Stepwise mutation of a nanobody against a DUF3775 protein

The target is a DUF3775 domain-containing protein from Pseudomonadaceae, or possibly one domain of it: MNHIKARIEALRKLVDEIKNAETIFERAALFAGIRGLADNLIDDESLNDFAKEKADNIRYHSAAALGLDFAGDHDAEAHLVWVYGDMDTLESAYD

The starting nanobody, numbered sequentially rather than by an antibody scheme, is: DVQLQASGGGSVQAGGSLRLSCVASQNISIFYLIGWYRQVPGSQRERVALIINGQIMYAGSVEGRFTISRDNAKNSIYLQMNNLKPEDSAVYYCRAVRDDDYWGQGTQVTVSS

In silico complex, binder last:
């Protein structure tokens, strides 16, 4: 449980840097970190399905917010907002 | 379902000021993003001034000249635009995002040289 909380806290720190990533290299490096932590959470058998869904959403929306993947009908700022919402929800579930 | 009503646009000479208002049909404190964008015909909509996750962000071209603010009691978002330039001419849209992405109808700002 506390190793899960520590990983959630680490993920939050990376999410908070999304608005500061300017170059394609900065965005790609940041997303690699976000994806790695999110995938690690998704693969953890002790996480419930709700928390895995939030981690998966954070991964998906972070890629779009960073301009690294398909955004659909929404722009990068909308996806960033949804990362913040999913991050808050995930943190509350393990607080 | 959130509705945003933008107003306050108009014509002004360069160096002038305008104050835009946007009234929301719901409490604006619930949104992670509230703010202003603008669009010139033929271009993509661009960020002007946002309050996002509690932080104010300005486009570099308007920093020091424009001020975003809000009044939660009136469910209103404002953009004070000072020292206006012809390149500020655009349709200005307010926006609010939480679970869904909401846009106002826009208000025209025209700055003549």
């Amino acid at each position: 449980m506390n190793h899960i909380k520590a990983r959630i806290e680490a993920l939050r720190k990376l999410v908070d840097e999304i608005k500061n990533a300017e170059t394609i290299f900065e965005r790609a490096a940041l997303f690699a970190g976000i994806r790695g932590l999110a995938d690690n959470l998704i693969d953890d058998e002790s996480l419930n399905d709700f928390a895995k869904e939030k981690a998966d959403n954070i991964r998906y929306h972070s890629a779009a917010a960073l301009g690294l993947d398909f955004a659909g009908d929404h722009d990068a700022e909308a996806h960033l907002v949804w990362v913040y919402g999913d991050m808050d929800t995930l943190e509350s579930a393990y607080d | 379902d959130v509705q945003l009503q933008a107003s306050g646009g108009g014509s002004v000479q360069a160096g002038g000021s305008l104050r835009l208002s946007c009234v929301a049909s719901q409490n604006i404190s619930i949104f992670y993003l509230i703010g202003w964008y603008r669009q010139v015909p033929g271009s993509q909509r661009e960020r002007v001034a946002l309050i996002i996750n509690g932080q104010i962000m300005y486009a570099g071209s308007v920093e020091g000249r424009f001020t975003i603010s809000r009044d939660n009691a009136k469910n209103s978002i404002y953009l004070q635009m000072n020292n206006l330039k012809p390149e500020d001419s655009a349709v200005y849209y307010c926006r609010a995002v939480r679970d869904d992405d909401y846009w106002g109808q826009g208000t025209q700002v025209t700055v003549s040289s």

None of these binders has been made or assayed, so every structure and outcome is a prediction.

The first step, Y32F/V97D, is predicted to be severely damaging. In the starting binder, Y32 of CDR1 lies against target V81, Y84, G85 and D88 and hydrogen-bonds to D88, while V97 of CDR3 touches target V81. The variant has no reliable pose. Phenylalanine lacks the hydrogen-bonding hydroxyl and aspartate puts a charge beside a nonpolar side chain, so either could be responsible. The starting design remains the incumbent, the best design so far.

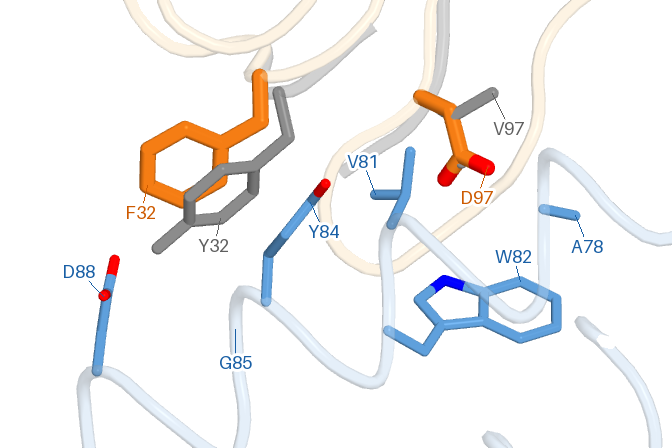
Y32F/V97D laid onto the earlier pose near target V81, Y84 and D88, with old side chains gray, new ones orange and target residues blue. Dashes in these pictures mark polar contacts in a single prediction; some don't hold up in repeat predictions, and the text doesn't count them.

Y32I/N53S is predicted to be tolerated, with no gain to carry forward. Binder I32 keeps target V81 and Y84 but gives up G85 and D88, and S53 in CDR2 rests on target Y84 as asparagine did. The hydrogen bond to D88 therefore seems dispensable, at least in this pairing.

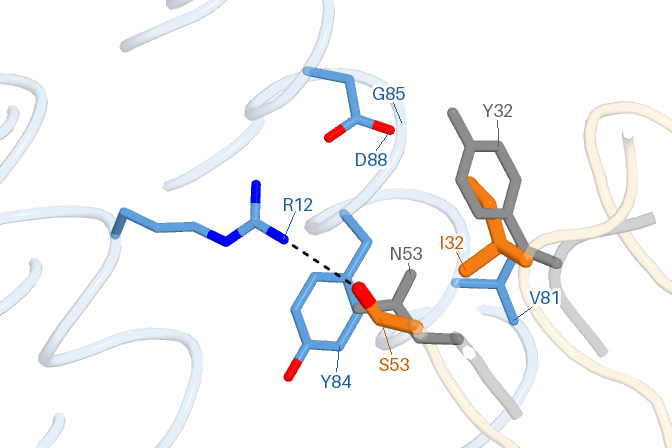
Y32I/N53S with target V81, Y84, G85 and D88.

L33V/R95S makes the nanobody far less likely to bind, by the model. Binder L33 in CDR1 sits against target E77 and V81, and R95 in CDR3 forms a salt bridge with D75 in a target loop. The variant cannot be placed with confidence. Valine shortens one side chain and serine removes the other's charge, and their effects cannot be separated here.

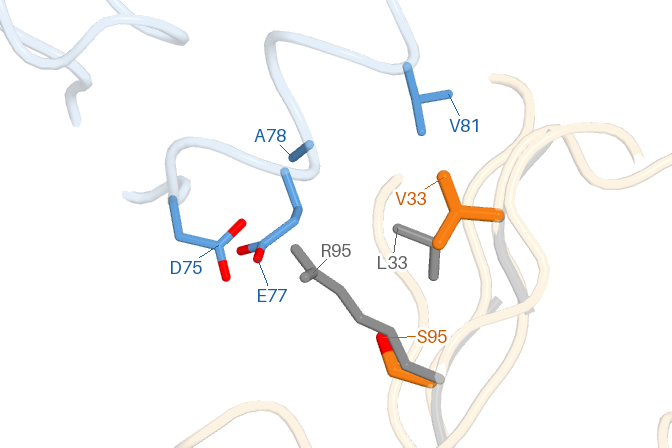
L33V/R95S laid onto the earlier pose near target D75, E77 and V81.

With N53V/R98N, the design is level with the incumbent by the score and is not adopted. Binder V53 still meets target Y84, and N98 in CDR3 keeps the hydrogen bond that R98 made to target W82. That bond uses the binder's backbone, which may explain why such a different side chain passes.

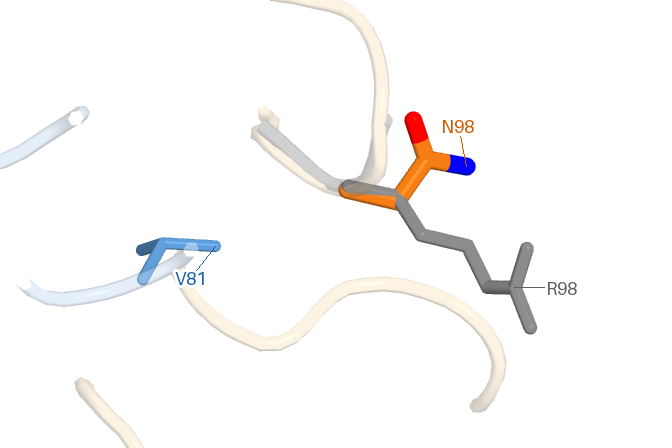
R98N beside target V81.

Y32H/D99N underperforms in silico. The incumbent has Y32 bonded to target D88 and the backbone of D99, in CDR3, bonded to target W82, whereas the variant yields no dependable pose. Histidine offers a smaller, more polar ring and asparagine removes a charge, but the contacts do not reveal which change matters.

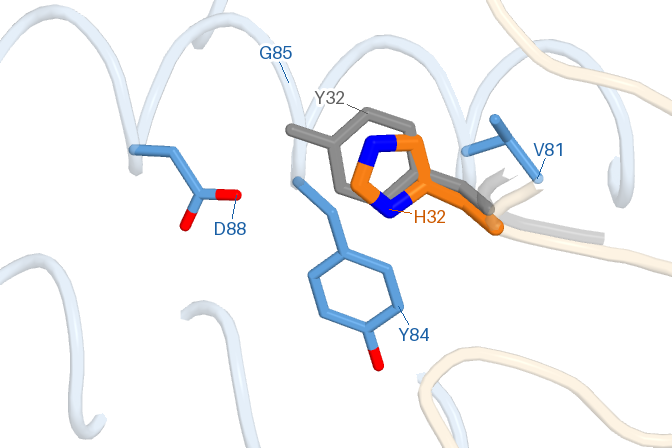
Y32H with target V81, Y84, G85 and D88.

V97L is predicted to stabilize the complex. Binder V97 touched only target V81, while leucine also reaches A78. These nonpolar residues lie about one turn apart on a target helix, and the longer side chain probably covers them more fully. Because the mutation comes alone, the credit is its own, and this design becomes the incumbent.

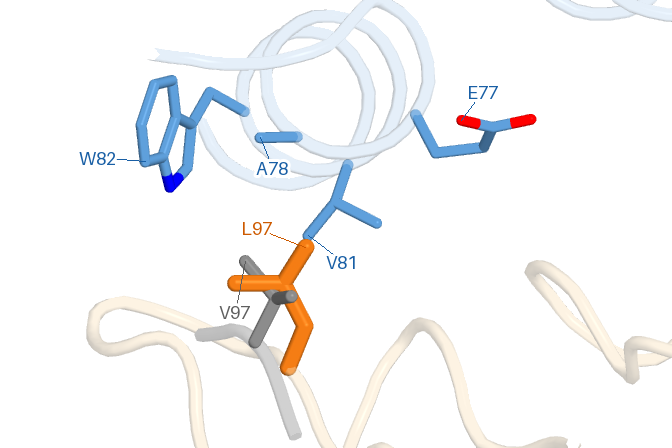
V97L with target E77, A78, V81 and W82.

R98N by itself is predicted to be neutral. The backbone bond from binder position 98 to target W82 survives, although the neighboring one from binder D99 is lost. The arginine side chain appears to add little, and the incumbent stays as it is.

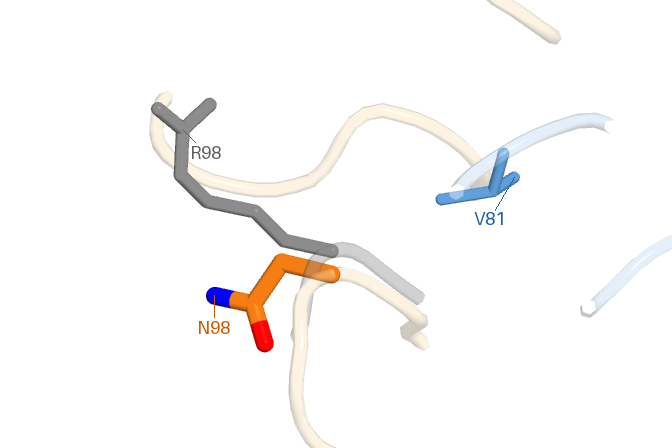
R98N next to target V81.

The M57K/L97Y variant is greatly inferior by the score. In the incumbent, M57 of CDR2 touches target K19 and L97 covers target A78 and V81, but no trustworthy pose emerges after the change. Lysine could be repelled by K19, and tyrosine could be too bulky for the space leucine fills. Either or both may contribute.

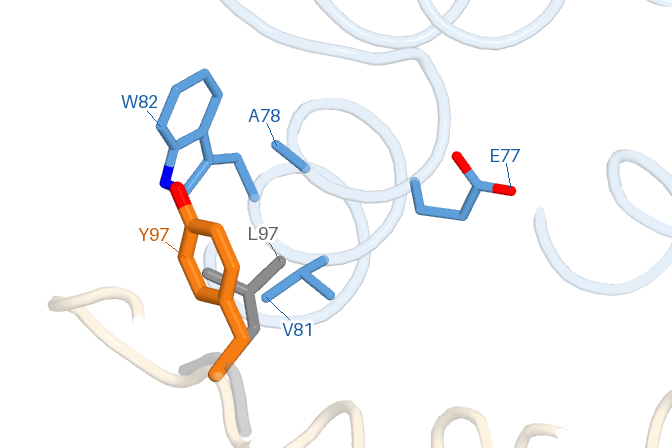
L97Y with target E77, A78, V81 and W82.

Y32V/R95V is predicted to destabilize the complex badly, and the model settles on no pose. Valine at binder position 32 cannot make tyrosine's hydrogen bond to target D88, nor can valine at 95 pair with target D75. Since isoleucine was tolerated at 32, suspicion leans toward the missing salt bridge, though this pair cannot prove it.

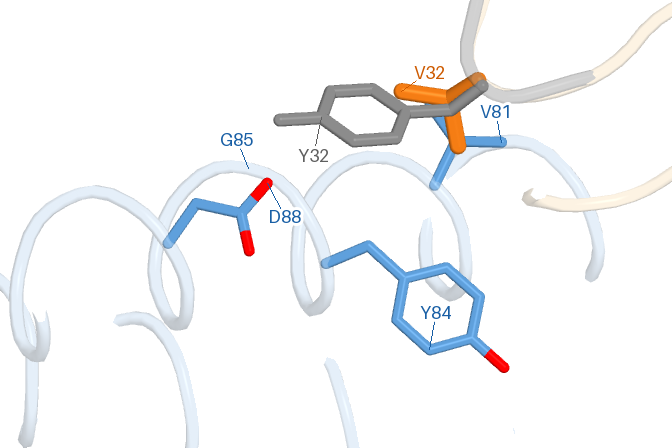
Y32V laid onto the earlier pose near target V81, Y84, G85 and D88.

I56L/L97I underperforms by a wide margin in silico. Binder I56 in CDR2 has no consistent target contact, L97 lies on target A78 and V81, and exchanging the two isomers leaves the pose uncertain. Isoleucine may fit that patch poorly, or position 56 may support the shape of its loop. The contacts do not explain so large a fall, especially as valine, branched like isoleucine, was workable at 97.

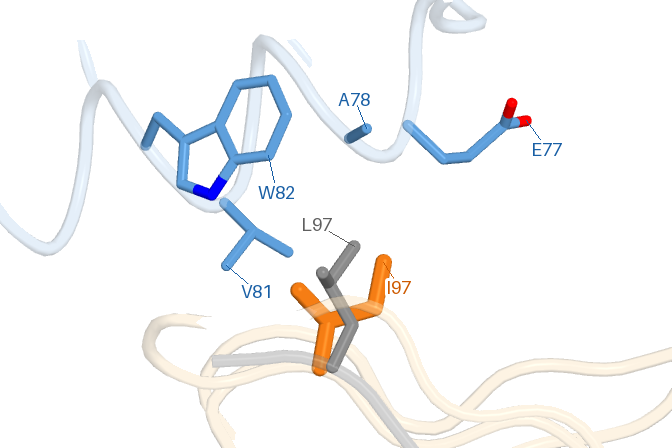
L97I with target E77, A78, V81 and W82.

For L97V/R98Y, the model finds binding much less likely. Neither binder L97's packing on target A78 and V81 nor R98's backbone bond to target W82 can be followed into the variant, whose placement is unreliable. Valine merely restores the starting residue, which supported a pose, so tyrosine at 98 is the likely additional problem. A position that bonds through its backbone can evidently still restrict its side chain.

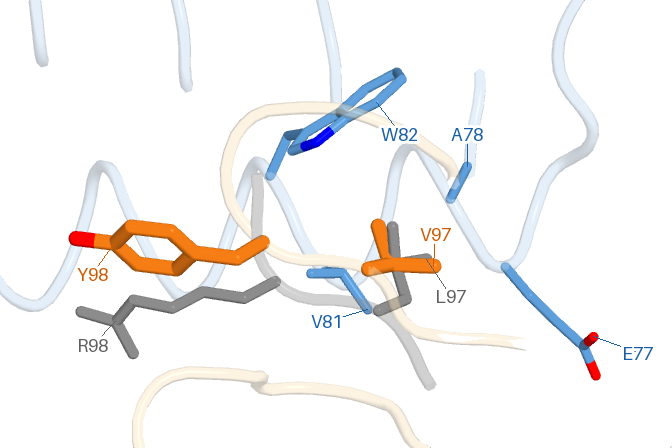
L97V/R98Y with target E77, A78, V81 and W82.

R95H is predicted to be highly damaging. The binder's salt bridge to target D75 gives way to a model with no convincing pose. Histidine is shorter than arginine and mostly uncharged at neutral pH, so it probably cannot serve as the aspartate's partner. This single mutation shows that losing R95 is enough to undo the predicted complex.

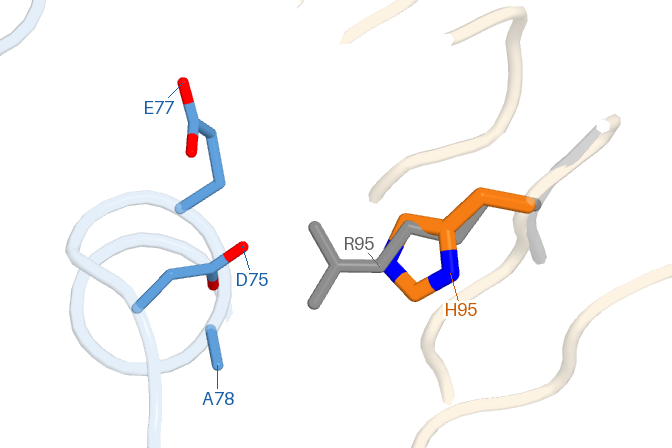
R95H laid onto the earlier pose near target D75, E77 and A78.

N53I/D99W outperforms the incumbent in silico and replaces it. Binder I53 adds target V81 to the existing Y84 contact. W99 keeps the backbone bond to target W82 and also lays its side chain against W82 and G85; glycine, having no side chain, leaves room for a broad ring. Nearby, binder I52 trades target L80 for E77, and M57 leaves target K19. Wider nonpolar coverage of the helix plausibly explains the gain, but it cannot be assigned to either mutation alone.

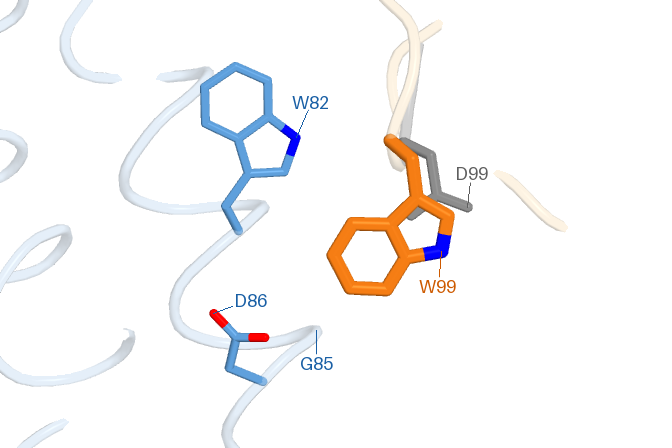
D99W with target W82, G85 and D86.

Q55F/L97G is inferior by the score, and the nanobody shifts to a different pose. Binder Q55 in CDR2 touched target K19, whereas F55 lies against target F31, A32 and R35. Binder L97 had come to cover target A78, V81 and W82, but G97 only grazes target I24. Removing the leucine may release the original site, or phenylalanine may favor the new one.

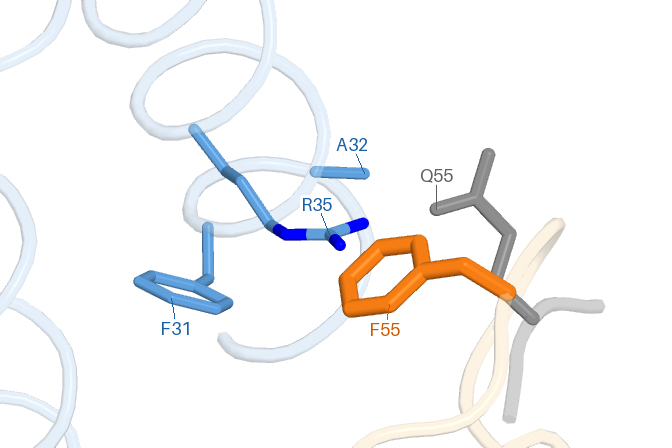
Q55F near target F31, A32 and R35, with the old binder laid onto the new pose.

Y32R/R98N is predicted to be advantageous and becomes the incumbent. Binder R32 keeps tyrosine's contacts with target V81 and Y84, regains G85, and replaces the hydrogen bond to D88 with a salt bridge. N98 retains the backbone bond to target W82. As R98N alone was neutral in an earlier background, arginine at 32 is the likelier source of the gain: its long stem can lie along the helix while its charged tip meets the aspartate.

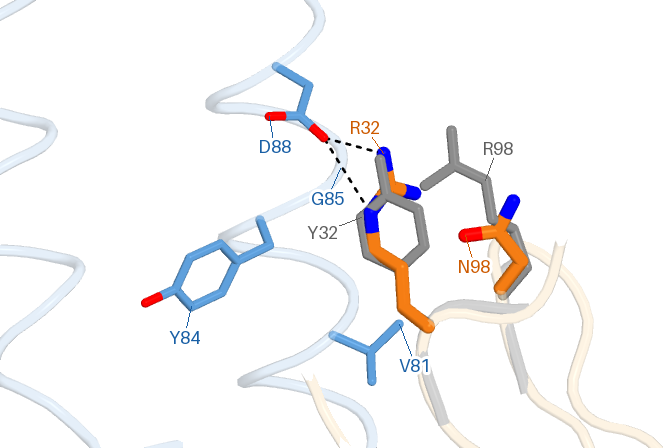
Y32R/R98N with target V81, Y84, G85 and D88.

R95Q is predicted to destabilize the complex severely. Binder Q95 makes no lasting target contact where arginine paired with target D75. Binder Y37 picks up a hydrogen bond to D75, but this apparently cannot compensate. Together with the histidine result, this suggests that the position needs charge and reach, and that polarity alone is insufficient.

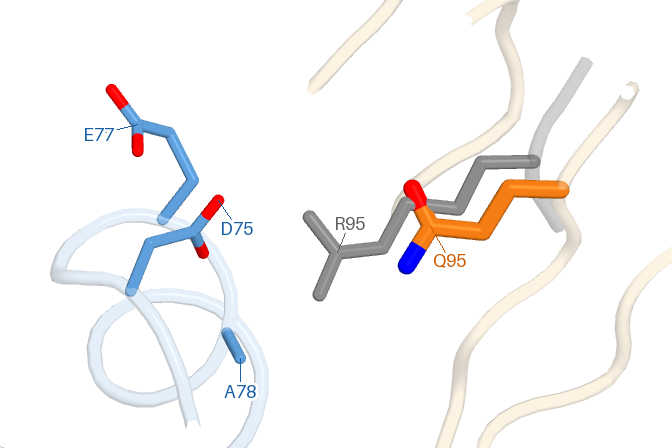
R95Q with target D75, E77 and A78.

After L33R, the nanobody is far less likely to bind, by the model. Binder L33 lay against target E77 and V81, and the arginine variant has no credible pose. A positive charge near E77 might look attractive, but the leucine probably occupies a snug, largely nonpolar space that cannot accept a long, charged side chain.

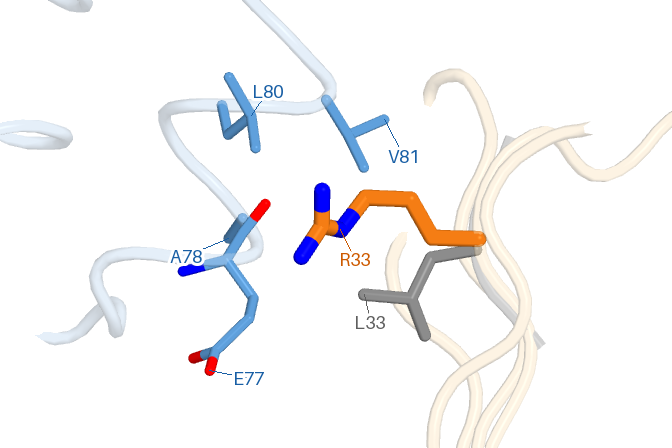
L33R laid onto the earlier pose near target E77, A78, L80 and V81.

L97A/N98D underperforms in silico and is dropped. Where binder L97 covered target A78, V81 and W82, alanine just brushes V81, and binder I53 loses its V81 contact too. D98 preserves the backbone bond to target W82. The lost packing is the most visible explanation, although the new negative charge may also cost something.

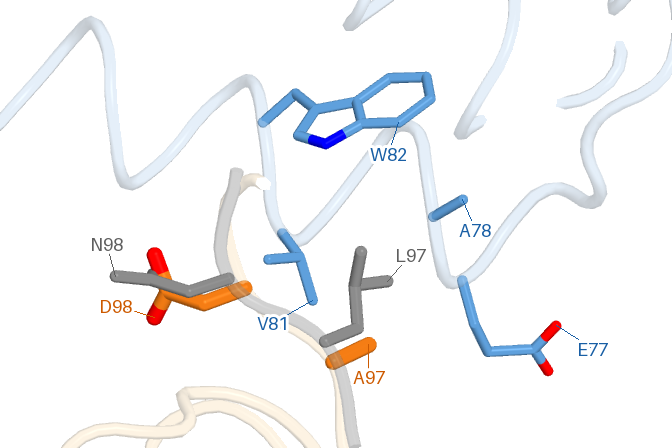
L97A/N98D with target E77, A78, V81 and W82.

The best design overall carries Y32R/N53I/V97L/R98N/D99W. It is far superior to the start by the score, and its interface is modelled with confidence. Its sequence is: DVQLQASGGGSVQAGGSLRLSCVASQNISIFRLIGWYRQVPGSQRERVALIIIGQIMYAGSVEGRFTISRDNAKNSIYLQMNNLKPEDSAVYYCRALNWDDYWGQGTQVTVSS

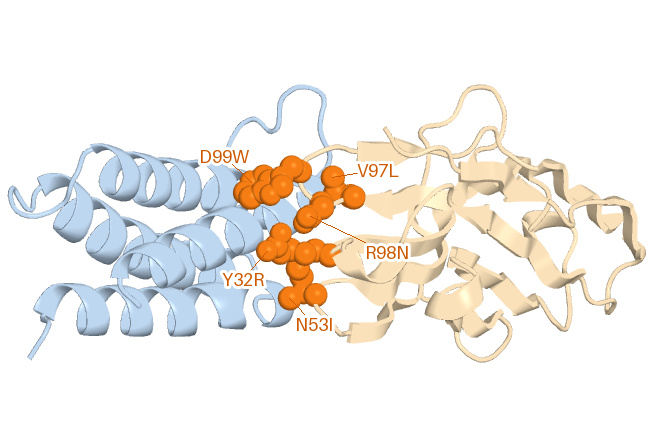
The whole final complex, with the target pale blue, the binder pale orange and side chains that differ from the start as orange spheres.

The predictions favor a binder that covers the nonpolar face of the target helix around A78, V81, W82, Y84 and G85. Target V81 is the center, touched by binder R32, L33, I52, I53 and L97. Leucine is the preferred residue at both 33 and 97. Isoleucine at 53 and tryptophan at 99, favored as a pair, extend the coverage, with W99 lying on target W82, G85 and D86.

Around this face, the model favors positive partners for the target's acidic residues. Binder R95, paired with target D75, has the strongest support, since every design that replaces it fares much worse. Binder R32 pairs with target D88, and the unmutated framework residue R47 pairs with target E77 in the final model. The backbone of binder positions 98 and 99 bonds to target W82, with either arginine or asparagine suitable at 98, while binder Q55 touches target K19.

The predictions argue against replacing R95, putting arginine at 33, or placing tyrosine at 98. They also discourage tiny, charged, aromatic or isoleucine side chains at 97, though each of those was tried only alongside another mutation. The modelled preference is for closely fitting nonpolar side chains over the helix, with arginines reaching the acidic residues at its margins.